# Mutating a minibinder against RimM

A glutamate, followed along its strand by two isoleucines, marks a patch of mixed acidic and nonpolar surface on RimM, a ribosome maturation factor from Bacilli. This patch and its surrounding loops were the target of a 78-residue minibinder. All structures and outcomes described here were computed, and none was measured.

Target sequence: MTNWFNVGRLVNTHGVRGEVRVLSNTDFGEERFAIGSQLKVASSPDEKGTLIQVKSHRKHKNFDLLTFEGYTNMNEVEEFKGKYMYVSEKQLSELGENEFYYHEIIGCQAIDEDGHSLGMIKEIIETGANDVWVVERKGKKDLLLPYIEDVIKEVNLNESIVKVHLLEGLDDV

Starting binder sequence: RRYTRGSNPWAEGRTPEAEDRIDRALEDLARSLARGYLRKVRAMRAGDYDERDLRQAKLDYEIMADLFESVERRRLAR

Modelled complex:
């Protein structure tokens, strides 16, 4: 099963030559909306929707303006108005190192290498270097996990589980 | 920059008090890693180390430094 992740909303058409106005949900619009990117347009991530391929991309005020291969006029894109754009899990893996949406990680169960639950990830702190994933724990202080390879060992989005290696000092606060 | 869905909605609307709590938690973590770093350095000076200790000390230092720098930047931005 392919998982799809929201990267924007098609809010309107733009002009008569098949451009659409997208309100982006991503800081990586240059990558996600690059020419040739394959995206899904749908009302929900579970809907089959319409697979499109980006033909052109430009910034305009607060919008990303896109055209799609095979869609050359307003009538052809009118049905997309109000729908959402999604990128596939496979495409994310191919484009990013270990990049995830905040909504994919927040709510995941953190487990140690023995499989014991540490708690639930409730928040991500952006530090400018390595993000810090915050685990809420019952009756204990929050556990702060730097997002580095030595600490975050595996992210299983299908099961909403994150495997963690607790370096000395991480659980001493 | 890490891939995100636009903005971090859980950071949206944090109070100044919540931001201060975060800074203190980051500092507490940095201090804990500093203690672990010093413990490992002392073991190494005593000839009581292995290559794992060296790698872990380097990690402790790098994470600690990043955390302190992050708190500094966050406070200056406010």
């Amino acid at each position: 099963m392919t998982n799809w992740f929201n990267v924007g909303r098609l809010v309107n058409t733009h002009g008569v030559r098949g451009e659409v106005r997208v309100l982006s949900n991503t800081d990586f619009g240059e990558e996600r909306f690059a020419i040739g990117s394959q995206l899904k347009v749908a009302s929900s991530p579970d809907e089959k929707g319409t697979l499109i391929q980006v033909k052109s991309h430009r910034k305009h005020k607060n919008f990303d303006l896109l055209t799609f291969e095979g869609y050359t006029n307003m009538n052809e894109v009118e049905e997309f108005k109000g729908k959402y754009m999604y990128v596939s899990e496979k495409q994310l893996s191919e484009l990013g190192e270990n990049e995830f949406y905040y909504h994919e990680i927040i709510g995941c169960q953190a487990i140690d290498e023995d499989g014991h639950s540490l708690g639930m990830i409730k928040e991500i702190i952006e530090t400018g270097a390595n993000d810090v994933w915050v685990v809420e724990r019952k009756g204990k202080k929050d556990l702060l996990l730097p997002y580095i390879e030595d600490v975050i060992k595996e992210v299983n989005l299908n099961e909403s589980i994150v495997k963690v290696h607790l370096l000395e000092g991480l659980d001493d606060v | 920059r890490r891939y995100t869905r636009g903005s971090n909605p859980w950071a949206e609307g944090r109070t100044p008090e919540a931001e201060d709590r975060i800074d203190r938690a980051l500092e507490d973590l940095a201090r804990s890693l500093a203690r672990g770093y010093l413990r490992k350095v002392r073991a190494m000076r005593a000839g009581d180390y292995d290559e794992r200790d060296l790698r872990q000390a380097k990690l402790d230092y790098e994470i600690m430094a990043d955390l302190f720098e992050s708190v500094e930047r966050r406070r200056l931005a406010r």

The binder met the target through an N-terminal loop and two helices. Each mutant was compared with its parent, the best design up to that point. All mutations were in the binder, and residues numbered above 78 belong to the target.

## R14E

With R14E in place, the target was predicted to be engaged far worse than by the parent. Arg14, in the binder's loop, had formed a salt bridge with target Glu123. The mutant could not be placed reliably, but replacing an attraction with two facing negative charges was a likely cause.

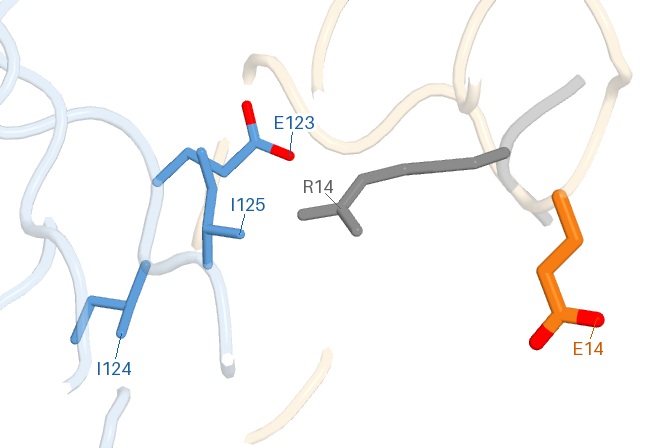
R14E is overlaid on the parent's pose near Glu123, Ile124 and Ile125, with the old side chain gray, the new one orange and target residues blue. Throughout, dashed lines are the polar contacts of just the one model drawn; some don't hold up in repeat predictions, and the text doesn't count them.

## L33E, K40R, D60G and L67P

For this quadruple mutant, predicted affinity declined sharply, and no dependable complex emerged. In helix 1, Leu33 had rested against target Gly169 and Lys40 had paired with Glu168. In helix 2, Asp60 and Leu67 had only grazed the target. Glutamate could have been repelled by the acidic surface, and glycine and proline both tend to destabilize helices, but no single mutation could be blamed.

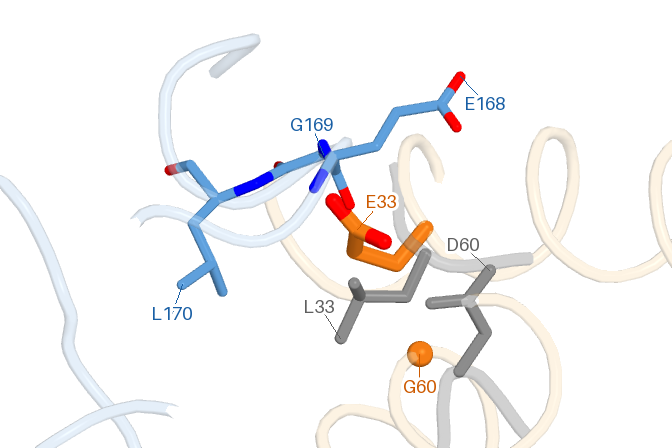
L33E and D60G are overlaid on the parent's pose near Glu168, Gly169 and Leu170.

## L59R

In the calculations, L59R appeared to compromise binding. Leu59, in helix 2, had lain against target Asp150 and Leu167. Arginine kept both contacts, reached Ile148 and formed a salt bridge with Asp150. However, binder Arg55 lost its own bridge to Asp150, while Leu29 and Leu33 lost contact with Leu170 and Gly169. The longer side chain seemingly traded one ion pair for another at the expense of packing.

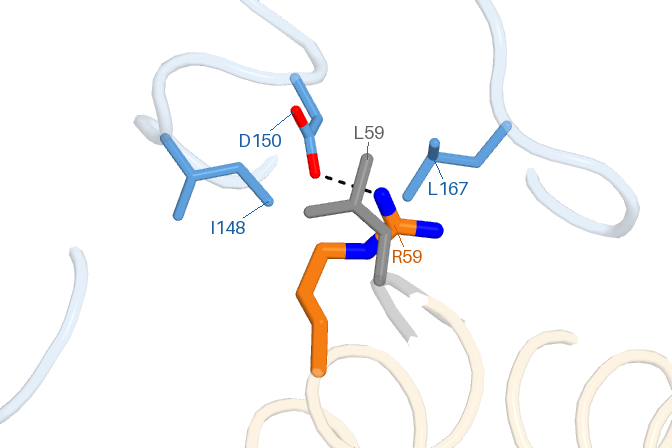
L59R is shown with Ile148, Asp150 and Leu167.

## W10Y

With W10Y in place, the modelled target was engaged about as well as by the parent. Tyrosine lay against target Ile106 as Trp10 had, suggesting that either ring could supply this loop contact. New contacts from binder residues 2 to 4 brought no clear benefit, and the starting design remained the parent.

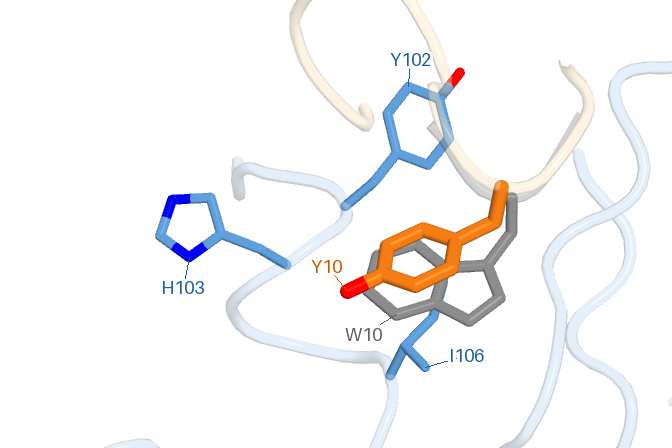
W10Y is shown with Tyr102, His103 and Ile106, the parent overlaid on the mutant's pose.

## L33F

For the L33F mutant, predicted affinity improved. Leu33, in helix 1, had packed against target Gly169, whereas phenylalanine also reached Leu167 and Leu170. Glycine leaves the backbone exposed, and a broad ring probably covered it and the nearby leucines more fully. The gain came despite helix 2 losing contacts with Asp150, Pro146 and Ala129. This mutant became the parent.

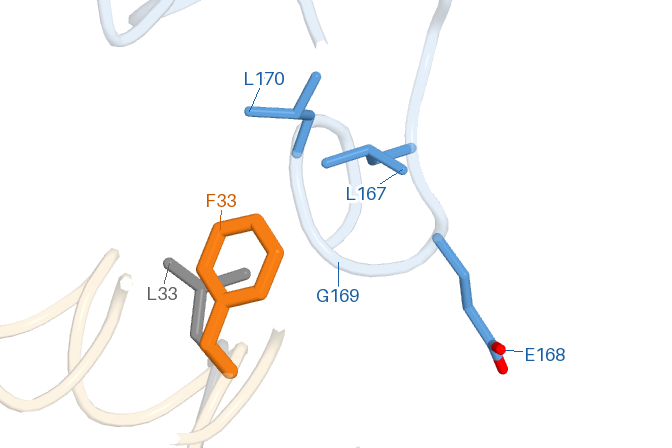
L33F is shown with Leu167, Glu168, Gly169 and Leu170.

## S70A

S70A appeared neutral in the calculations. Alanine sat against target Thr127 as Ser70 had, although binder Asn8 lost contact with Glu126. The hydroxyl at this helix 2 position seemed dispensable, and the parent was retained.

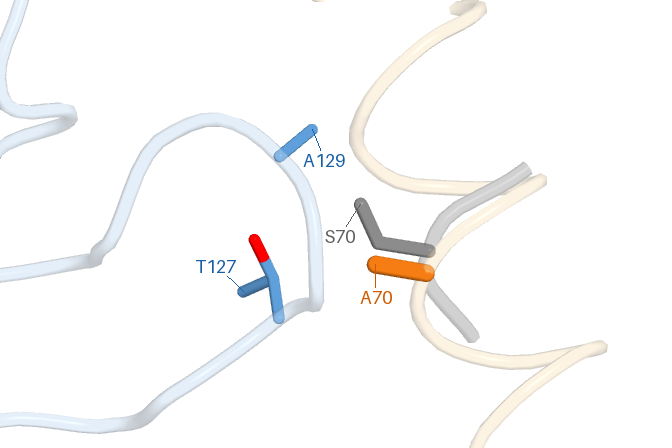
S70A is shown with Thr127 and Ala129.

## G36A

With G36A in place, predicted engagement matched the parent's. Gly36, in helix 1, had made no lasting contact, while the added methyl group reached target Glu168. Binder Asp60 also came near Glu168, and that repulsion may have offset any benefit. The parent was unchanged.

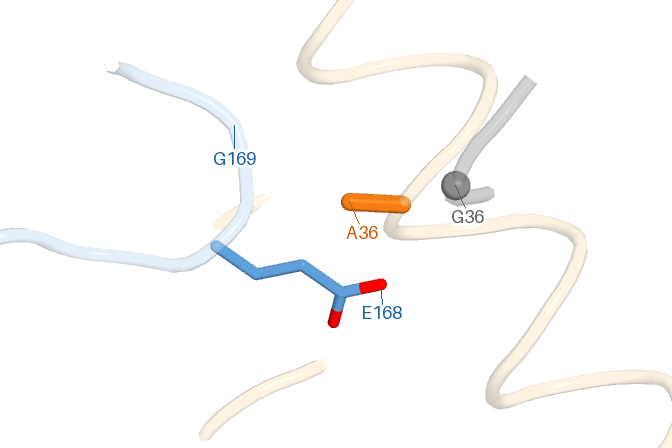
G36A is shown with Glu168 and Gly169.

## L29Q

For the L29Q mutant, computed affinity declined. Leu29, in helix 1, had nestled among target Leu144, Pro146, Leu170 and Val173. Glutamine retained only Leu144, adding a hydrogen bond to its backbone, and binder Leu26 lost contact with Ile125. The polar bond was apparently poor compensation for the lost hydrophobic packing.

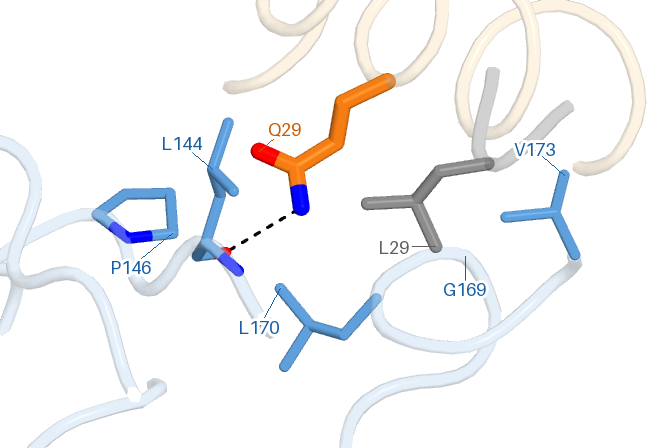
L29Q is shown with Leu144, Pro146, Gly169, Leu170 and Val173.

## S70Q

The calculations indicated that S70Q weakened binding. Glutamine kept serine's contact with target Thr127 and added a hydrogen bond to it, but binder Arg73 lost its bond to the Thr127 backbone. The longer side chain may have crowded the meeting of helix 2 with this target loop.

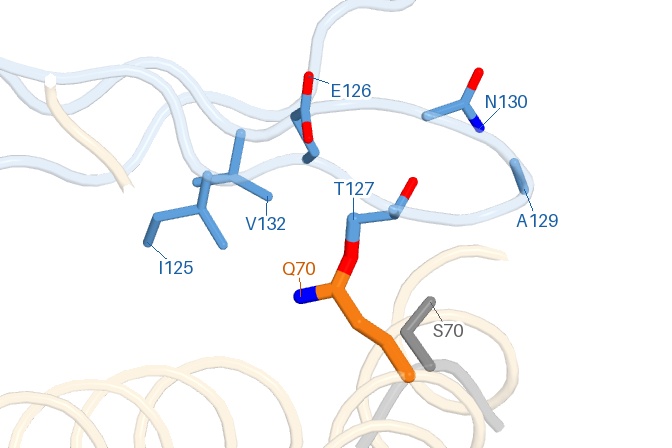
S70Q is shown with Ile125, Glu126, Thr127, Ala129, Asn130 and Val132.

## L26K

With L26K in place, the target was predicted to be held far less well. Leu26, in helix 1, had packed against target Ile125 and Val132, whereas lysine merely brushed Ile125, Glu126 and Thr127. Binder Leu29 also lost Pro146. Burying a charge is costly, which probably kept lysine from filling this nonpolar site.

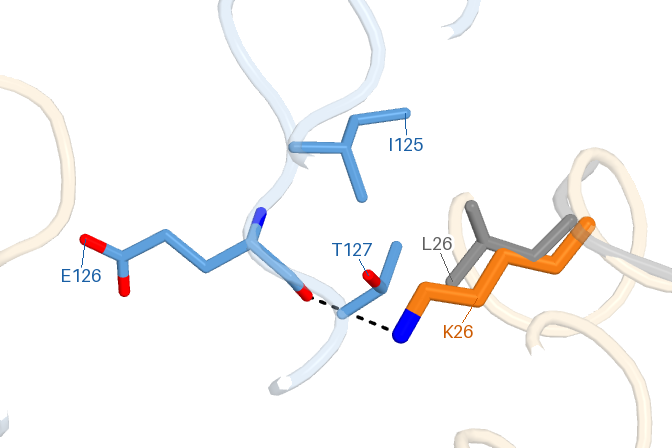
L26K is shown with Ile125, Glu126 and Thr127, the parent overlaid on the mutant's pose.

## S70N

For the S70N mutant, predicted affinity fell. Asparagine kept the contact with target Thr127 and added a hydrogen bond, with no losses elsewhere, so the contacts did not explain the result. Taken with S70A and S70Q, it suggested that position 70 suited small side chains better than amides.

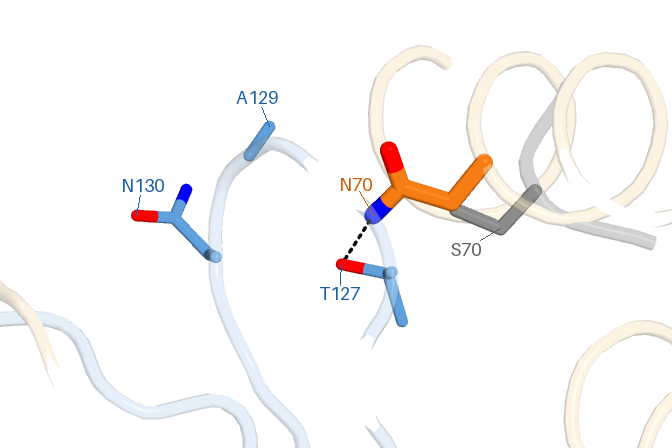
S70N is shown with Thr127, Ala129 and Asn130.

## L59Y

In the model, L59Y appeared to compromise binding severely. Tyrosine kept leucine's contact with target Asp150 but exchanged Leu167 for Ile148, and the binder shifted. Despite some new contacts, helix 1 lost its hold on Glu168, Gly169 and Leu170. As with arginine, a larger residue at position 59 seemed to pry the other helix from this loop.

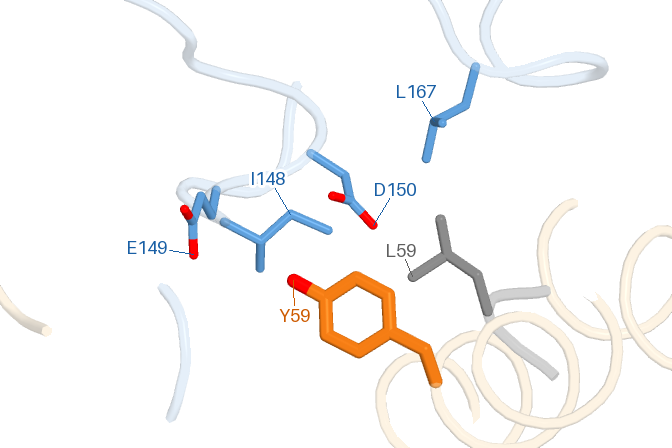
L59Y is shown with Ile148, Glu149, Asp150 and Leu167.

## R5P, G36A, I63L and S70A

With these four mutations in place, the target was predicted to be engaged better than by the parent. Pro5, like Arg5, only skimmed target Tyr102 and Glu126, though proline may have stiffened the loop. Ala36 reached Glu168, and Ala70 stayed against Thr127. In helix 2, Leu63 added Pro146 to the Ile148 contact made by isoleucine. Binder Phe33 exchanged Leu167 for Pro146, and Arg35 paired with Asp172.

G36A and S70A had each been neutral alone and the other two were not tested separately, so the gain could be assigned only to the combination. All four were carried forward.

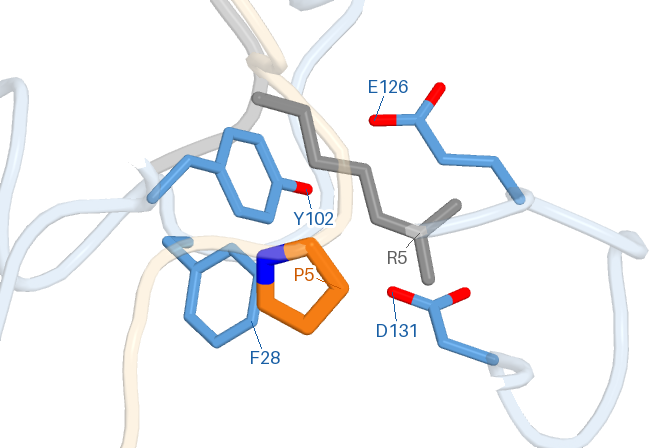
R5P is shown with Phe28, Tyr102, Glu126 and Asp131 of the target, the parent overlaid on the mutant's pose.

## S32T

For the S32T mutant, predicted affinity held steady. Binder Ser32, in helix 1, had hydrogen-bonded to target Asp172 and the Gly169 backbone, while threonine only packed against Gly169. The Arg35 salt bridge and some Leu29 contacts were lost, but Leu26, Leu29 and Phe33 each found a new partner. These changes may have balanced, and serine was retained.

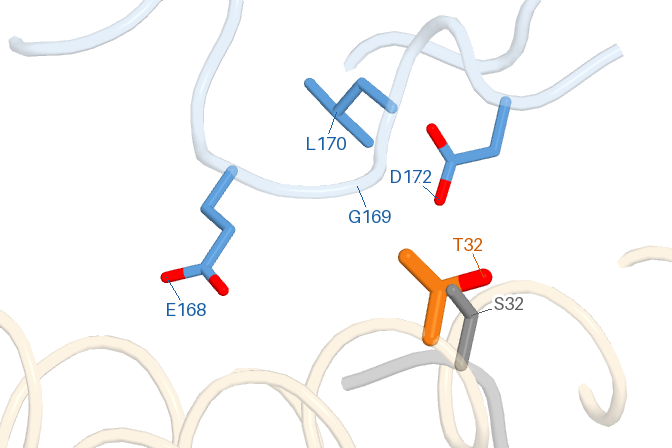
S32T is shown with Glu168, Gly169, Leu170 and Asp172.

## W10S

The calculations suggested that W10S boosted binding. Trp10 had lain against target His103 and Ile106. Serine instead touched Glu123 and hydrogen-bonded to the Ile124 backbone. Binder Pro9 took over the Ile106 contact, Asn8 bonded to Glu126, and Arg21 formed a salt bridge with Glu123. Removing the ring, which W10Y had not done, may have let the loop settle against the target strand. This mutant became the parent.

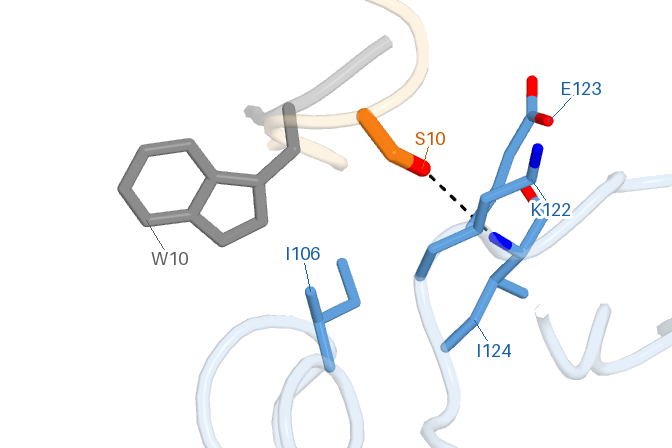
W10S is shown with Ile106, Lys122, Glu123 and Ile124, the parent overlaid on the mutant's pose.

## R14A

With R14A in place, predicted engagement was weaker than the parent's. Arg14 had paired with target Glu123 and bonded to the Ile124 backbone, whereas alanine made no persistent contact. Because alanine introduced no repulsion, the result implied that arginine's own interactions were useful.

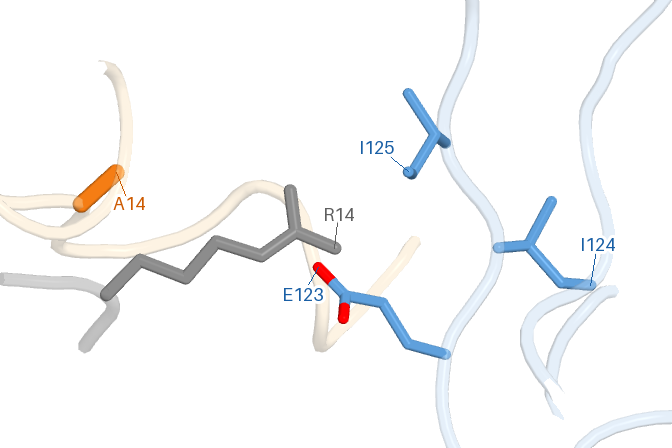
R14A is shown with Glu123, Ile124 and Ile125.

## T4A

For the T4A mutant, computed affinity was essentially unchanged. Thr4, in the loop, had only grazed target Phe28, Phe100 and Tyr102. Alanine lay against Tyr101 and made a backbone-to-backbone hydrogen bond with Phe100. These peripheral contacts apparently added little, and the mutation was not kept.

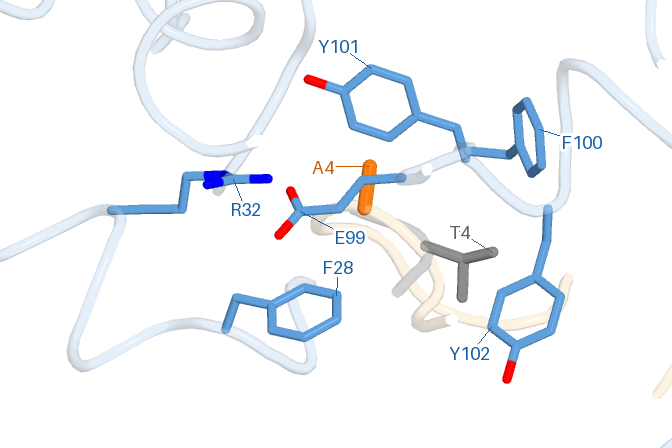
T4A is shown with Phe28, Arg32, Glu99, Phe100, Tyr101 and Tyr102 of the target.

## I22E

In the calculations, I22E appeared to weaken binding greatly. Glutamate preserved the contact between this helix 1 position and target Ile125, but put a negative charge beside Glu123. Binder Arg14 and Arg21 both lost their bridges to Glu123, and Arg14 also lost its bond to Ile124. The new acid probably disrupted this charge network, a loss that new arginine contacts with Asp172 and Glu126 did not offset.

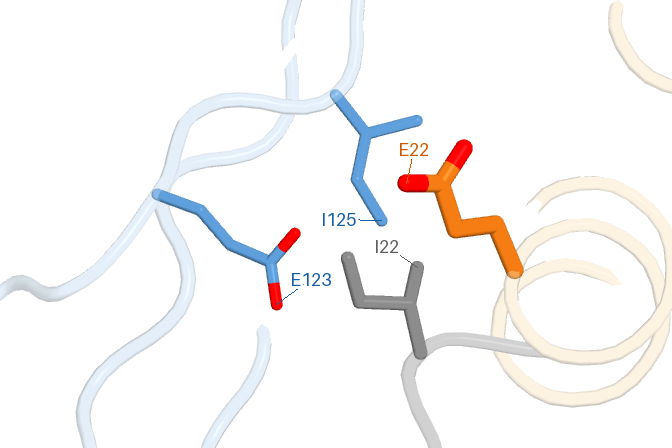
I22E is shown with Glu123 and Ile125.

## The final design and the target's preferences

The best design carried R5P, W10S, L33F, G36A, I63L and S70A. It was predicted to bind far better than the starting design, with a confidently modelled interface.

Final binder sequence: RRYTPGSNPSAEGRTPEAEDRIDRALEDLARSFARAYLRKVRAMRAGDYDERDLRQAKLDYELMADLFEAVERRRLAR

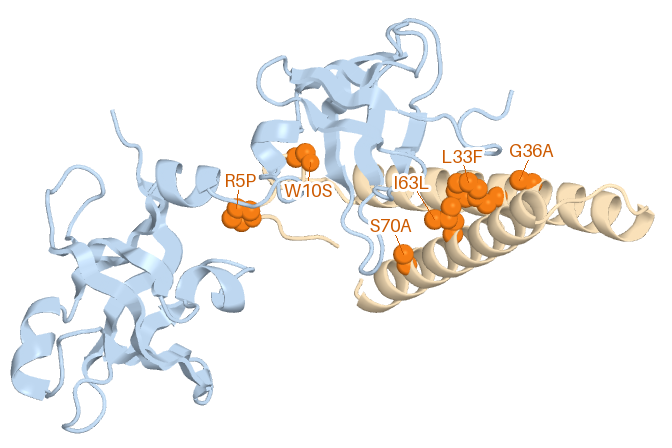
The final complex is shown with the target pale blue, the binder pale orange and the side chains that differ from the start as orange spheres.

The predictions favored a nonpolar face on helix 1: Ile22 and Leu26 against target Ile125, Leu29 among Leu144, Pro146 and Leu170, and an aromatic Phe33 over Gly169. On helix 2, they favored leucine at position 59, beside target Ile148 and Leu167, and serine or alanine at position 70, against Thr127.

Around this core, the models favored positive charge facing the target's acids, especially Arg14 at Glu123, supported by Arg21. Arg39 and Lys40 paired with Glu168, although neither was tested alone. At position 10, a small serine able to bond to the target backbone was preferred to an aromatic ring.

The predictions disfavored acids near Glu123, charged or polar residues at positions 26 and 29, larger residues at 59 and amides at 70. An added hydrogen bond or salt bridge did not by itself improve predicted binding, particularly when it came at the cost of neighboring contacts.